A phenylalanine, offering its ring from a strand, marks this site on the target, a glyoxalase/bleomycin resistance/extradiol dioxygenase family protein from Desulfobacterales. The structures and binding effects described here, however plausible, were computed rather than measured.

Target: MKINSLYPVIGTKNIESSRAFYAEHFDMETTFDSDWYASMKTKGDSGFELAFLDYTHPSVPVAFQVEGKGVLINIEVADVDQVYDRLGNKGVEMVLDIRSEEWGQRHFIIQDPNGILVDVIQNIEASGEYAAQYQ

Starting minibinder, 78 residues: GKKYRLVEVSSKNREANPPPSLVHLAMRILRKKLEESDSDDDDLEVSVLMPVHGDYEALFTMTRKGVAKAKNYKKVEV

That ring, target Phe32, was surrounded by binder Val23, Met27, Phe60, Ala68 and Ala70. The binder's fourth strand made backbone hydrogen bonds with target Thr31 and Asp33, its first helix covered target Tyr37, and the preceding loop lay along target Trp36 and His57. All substitutions were made in the binder, each time on the working design, the best so far.

## Variant 1

Carrying E15Y and V23W, the binder formed a far weaker predicted interaction than the starting design. Binder Glu15 had rested against target Pro58, and Val23 against target Phe32 and Tyr37. No reliable complex emerged. Tryptophan may have been too large to fit beside those rings, though neither substitution was tested alone.

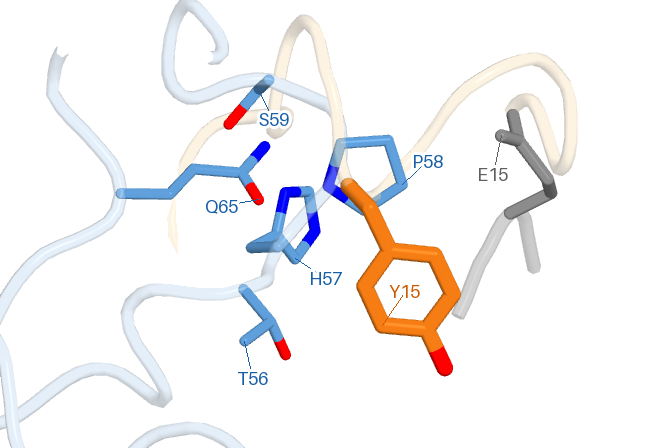
E15Y overlaid on the earlier pose near target His57 and Pro58, with the old side chain gray, the new one orange and target residues blue. Each close-up shows one of several predicted models, with close polar atoms joined by dashes; the text counts only contacts that most of the models share.

## Variant 2

With P19K and A70D, predicted binding fell sharply. Binder Pro19 had touched target His57, and Ala70 target Phe32. The variant could not be placed with confidence; a carboxylate against an aromatic face, or a loop loosened by losing proline, could have been responsible.

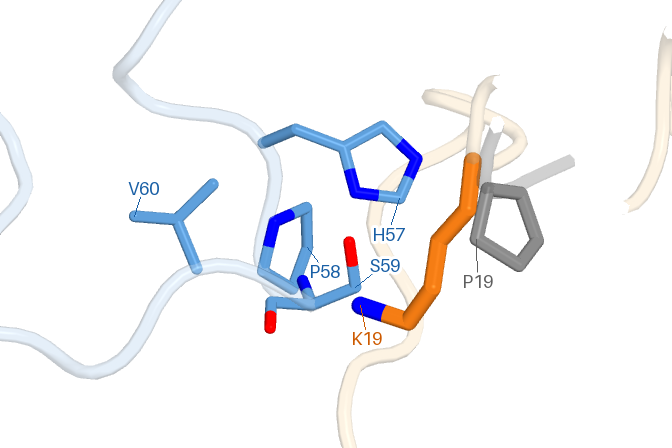
P19K overlaid on the earlier pose near target His57, Pro58 and Ser59.

## Variant 3

What S21L and F60W did was greatly reduce predicted binding. Binder Ser21, in the helix, had only grazed target Tyr7, while Phe60, on the third strand, met target Phe32. The larger indole might have crowded that cluster, but the new arrangement was too uncertain to tell.

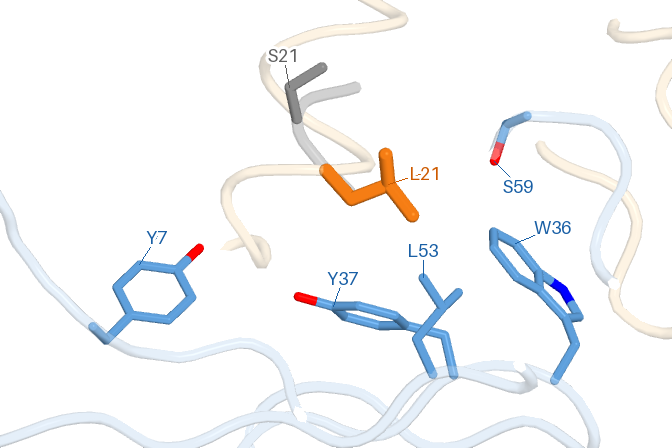
S21L beside target Tyr7, Trp36 and Tyr37.

## Variant 4

Carrying N17Q and A68F, the binder was predicted to hold the target far more weakly. Binder Asn17 had lain against target Trp36, and Ala68 had paired with the target strand beside Phe32. No dependable structure resulted; a phenyl ring may not have fitted where the backbones came so close.

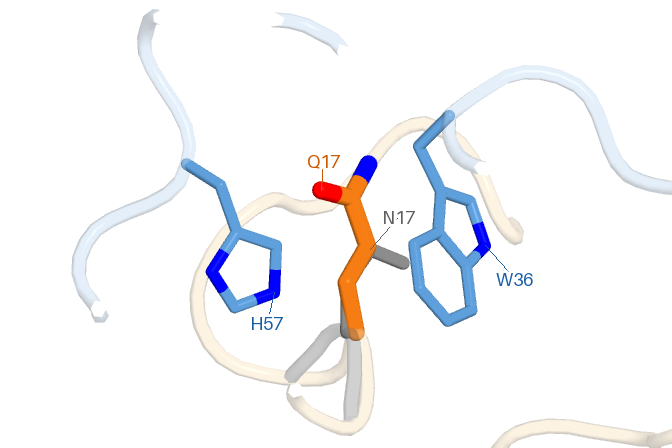
N17Q beside target Trp36 and His57.

## Variant 5

In the presence of P19V and A70M, modelled binding appeared greatly diminished. The binder positions facing target His57 and Phe32 again changed together, and again the docking was uncertain. Both replacements were uncharged this time, suggesting that size or backbone shape mattered beyond charge.

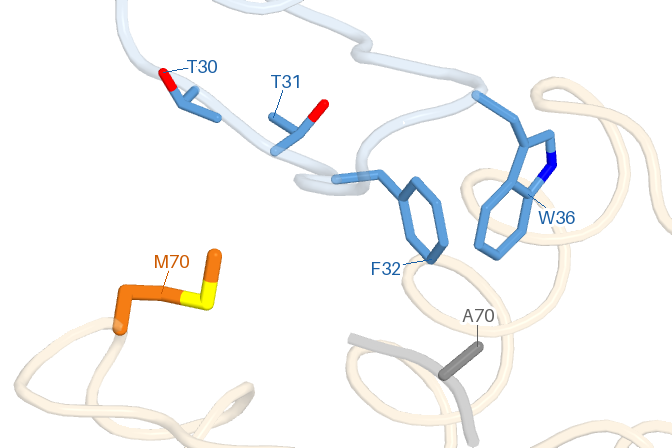
A70M overlaid on the earlier pose near target Phe32 and Trp36.

## Variant 6

N17L and P19S together cut predicted binding severely. Binder Asn17 and Pro19 had held the loop along target Trp36 and His57. Without a trustworthy model of the new contacts, the loss could not be assigned to either substitution.

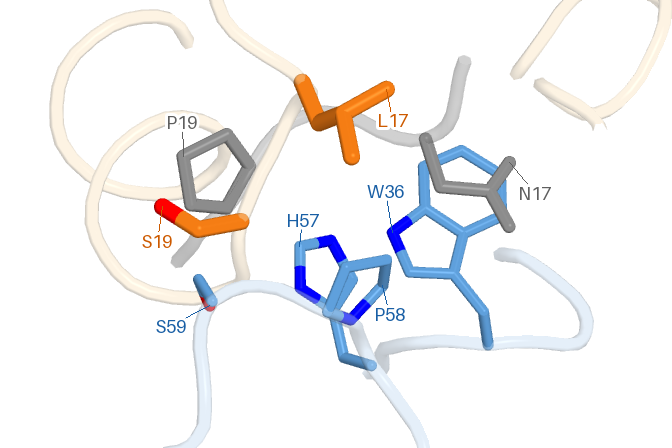
N17L and P19S overlaid on the earlier pose near target Trp36 and His57.

## Variant 7

Carrying R31K and K69R, the binder formed a predicted interaction that roughly matched the working design's. Binder Arg69 kept lysine's salt bridge to target Asp33, as suits another long, positive side chain. Binder Lys31 and Arg14 sat near like charges, target Lys41 and Lys13 respectively, and Arg14 lost its hydrogen bond to the target Thr56 backbone. Neither substitution was kept.

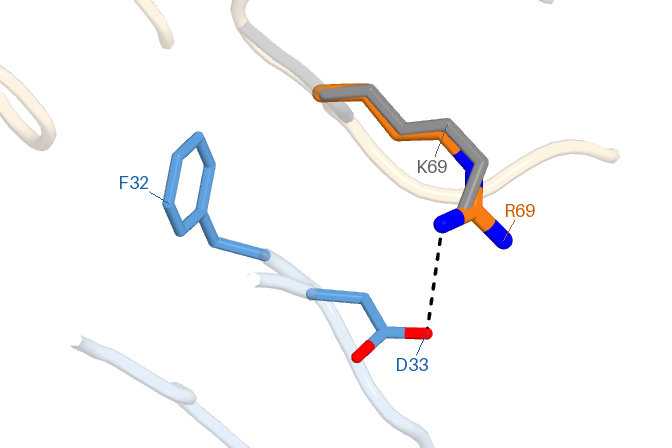
K69R beside target Phe32 and Asp33.

## Variant 8

With P19K and K69N, computed binding appeared much diminished, and the binder found no convincing placement. Asparagine could not replace the salt bridge from binder Lys69 to target Asp33, but the proline facing target His57 had gone too, so the cause remained open.

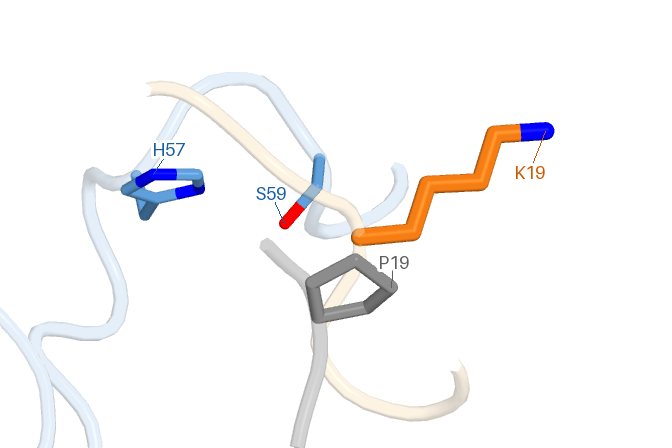
P19K beside target His57 and Ser59.

## Variant 9

P18A and V67K essentially left predicted binding as it was. Binder Ala18 kept the backbone hydrogen bonds to target Trp36 and His57 but lost proline's packing against the indole. Binder Lys67 took over the salt bridge to target Asp33 from Lys69, apparently an even exchange. The starting sequence remained the working design.

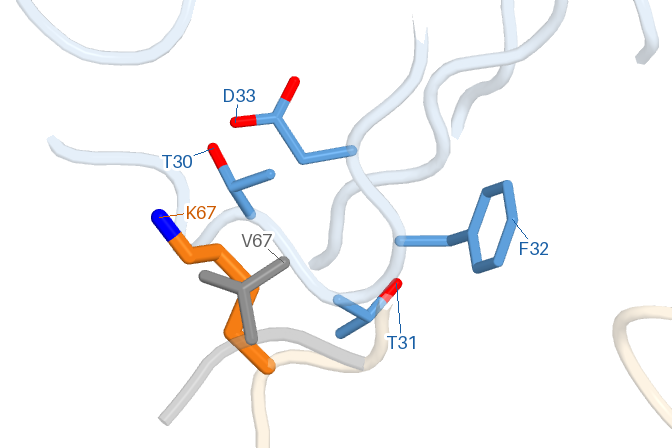
V67K beside target Thr30 and Asp33.

## Variant 10

Carrying H24Y and N72F, the binder formed a far weaker modelled interaction. Binder His24 had nestled against target Tyr7 and Tyr37, hydrogen bonding to the latter, while Asn72 scarcely reached target Trp36. The new geometry was unresolved, but a longer ring at position 24 could have spoiled that fit.

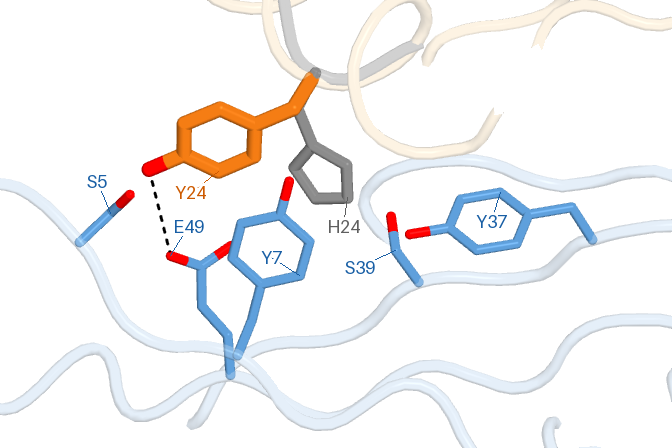
H24Y beside target Tyr7 and Tyr37.

## Variant 11

In the presence of N17L and V67A, predicted binding appeared enhanced. Binder Leu17 kept its backbone hydrogen bond to target His57 and now packed against that residue as well as Trp36. Binder Ala67 reached target Thr30, Thr31 and Phe32, where valine had met only Thr30, perhaps because a smaller side chain let the chains approach. Binder Glu15 lost contact with target Pro58.

Both substitutions entered the working design. Leucine's acceptance here cast suspicion on P19S in variant 6.

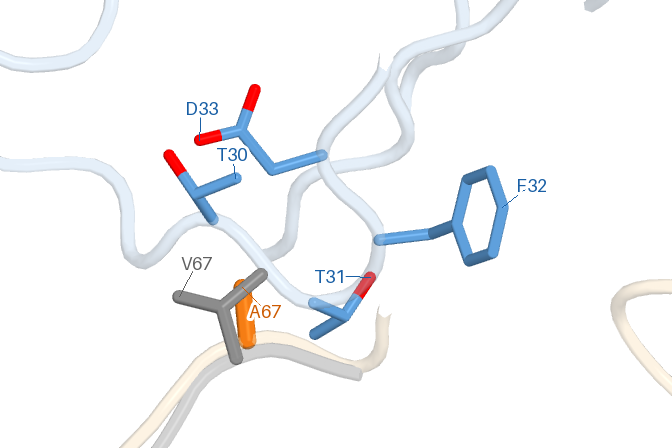
V67A beside target Thr30, Thr31 and Phe32.

## Variant 12

What R14N and A68G did was reduce predicted binding. Binder Asn14 traded arginine's packing against target Thr56 for a hydrogen bond to its backbone. Binder Gly68 preserved the strand pairing, yet Met27 and Ala67 lost touch with target Thr31, suggesting a looser fit around the flexible glycine. The pair was dropped.

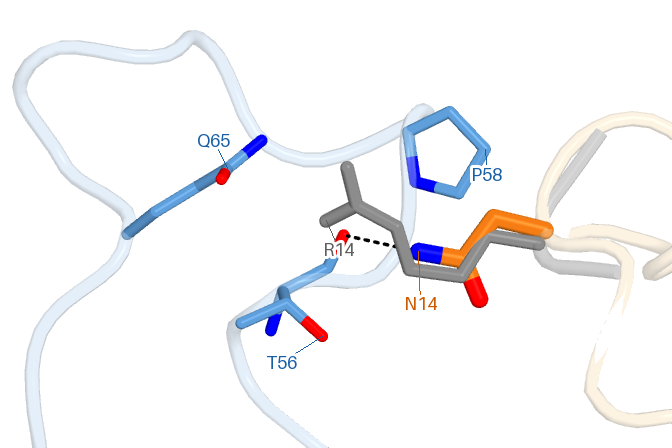
R14N beside target Thr56 and Pro58.

## Variant 13

Carrying V23K and H24F, the binder was expected to bind far more weakly than the working design. Binder Val23 had sat among target Phe32, Trp36 and Tyr37, probably a poor home for a charge, and phenylalanine could not supply the hydrogen bond from binder His24 to target Tyr37. No credible complex was available to check either explanation.

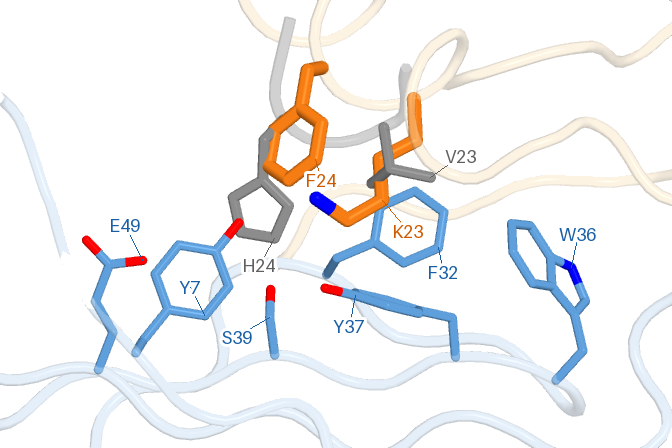
V23K and H24F among target Tyr7, Phe32, Trp36 and Tyr37.

## Variant 14

With P19N and L44E, modelled binding appeared stronger, and both were carried forward. Binder Asn19 only brushed target His57 and Ser59, as proline had in the working design, and loop position 44 made no lasting contact before or after. The contacts did not explain the gain.

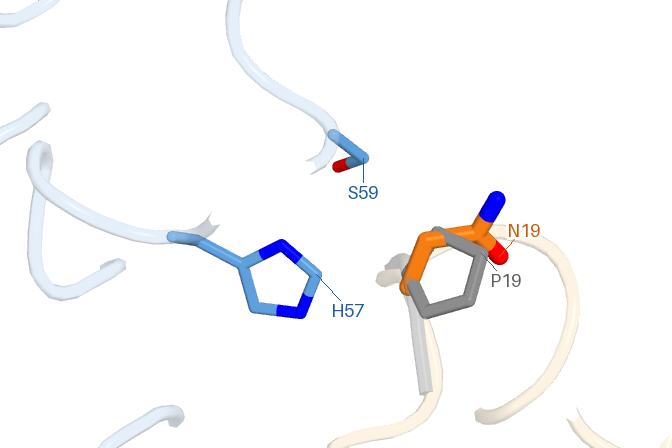
P19N beside target His57 and Ser59.

## Variant 15

The effect of F60I and A67L was to lower predicted binding drastically. Binder Ile60 hardly reached target Phe32, Leu67 retained only target Thr30, and Val23 parted from target Trp36. Both substituted positions lost packing around the target phenylalanine, a plausible reason for the decline.

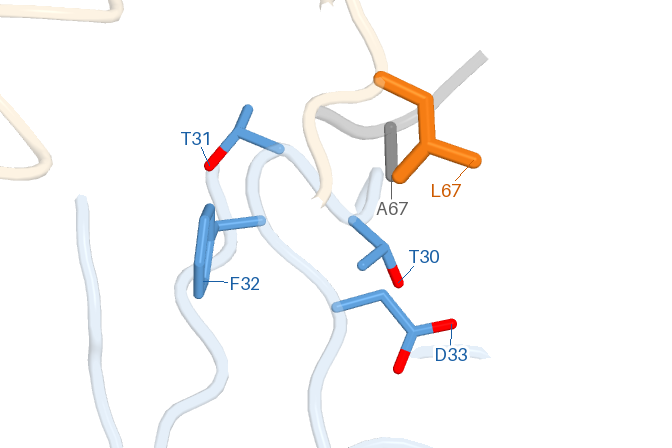
A67L beside target Thr30, Thr31 and Phe32.

## Variant 16

Carrying the reversions N19P and A67V, the binder formed a far weaker predicted interaction. Binder position 19 stayed marginal, whereas Val67 lost alanine's contacts with target Thr31 and Phe32. This echoed leucine and argued for a small residue there, although the proline may also have contributed.

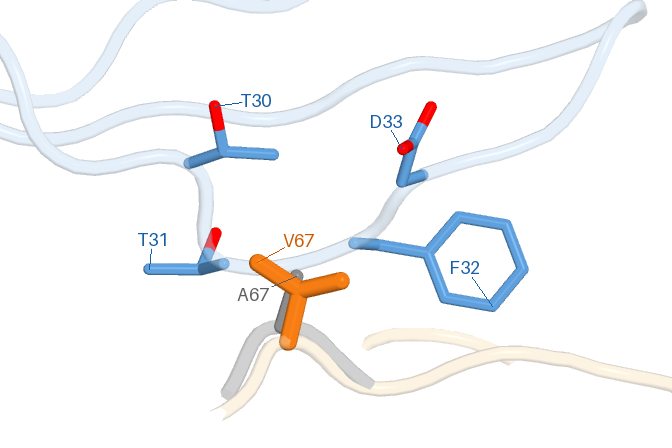
A67V beside target Thr30, Thr31 and Phe32.

## Variant 17

In the presence of L25R and K33L, computed binding appeared enhanced, and both joined the working design. These positions in the binder's first helix had no persistent target contact before or after. An effect on the binder's own fold was possible, but the contacts offered no explanation.

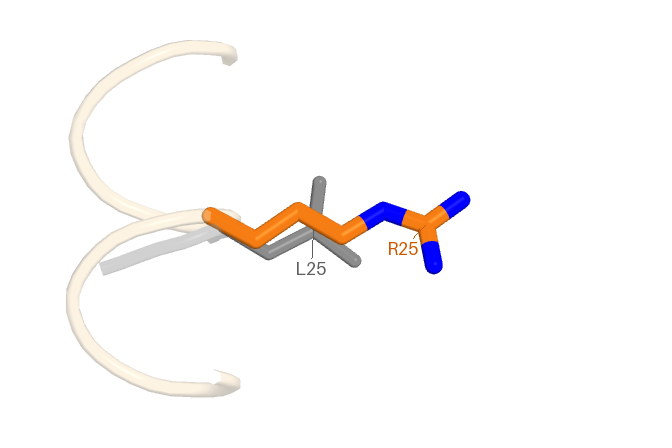
L25R, with no target residue near enough to draw.

## Variant 18

What L17I and N19Q did was weaken predicted binding greatly. Binder Ile17 kept leucine's contacts with target Trp36 and His57, and Gln19 settled against target Ser59. These contacts did not account for the loss; isoleucine's branching or glutamine's different backbone preferences might have strained the loop.

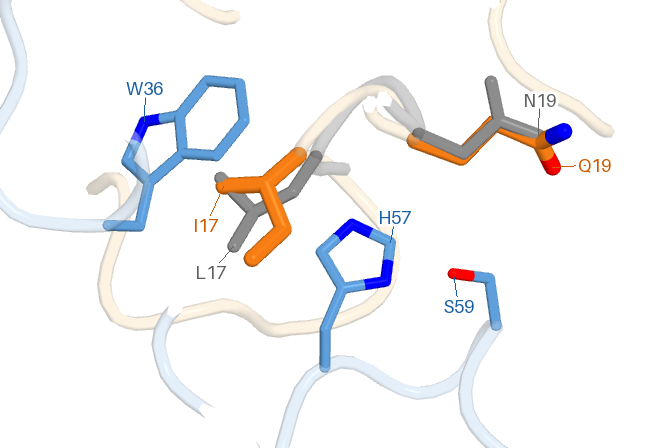
L17I and N19Q beside target Trp36, His57 and Ser59.

## The final design and the target's preferences

The best design was variant 17, which carried N17L, P19N, L25R, K33L, L44E and V67A and was predicted to bind far better than the start.

Final sequence: GKKYRLVEVSSKNREALPNPSLVHRAMRILRKLLEESDSDDDDEEVSVLMPVHGDYEALFTMTRKGAAKAKNYKKVEV

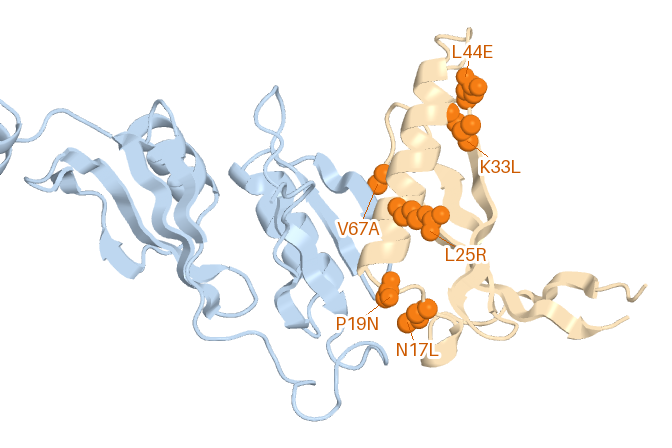
The final complex, with the target pale blue, the binder pale orange and side chains differing from the start as orange spheres.

The predictions favored close nonpolar packing around target Phe32, from binder Val23, Met27 and Phe60, with alanines at 67, 68 and 70. They favored keeping the strand pairing through binder Ala68, with a positive side chain within reach of target Asp33. Binder Pro20 and the hydrogen-bonding His24 covered target Tyr37, while Leu17 suited target Trp36 and His57. Asn19, Arg25, Leu33 and Glu44 in the binder accompanied gains that contacts did not explain.

Because substitutions came in pairs, these preferences remained inferences. On that footing, the predictions disfavored bulk or charge at binder positions 23 and 70, larger rings at 24, replacing Phe60, valine or leucine at 67, and either glycine or a large ring at 68.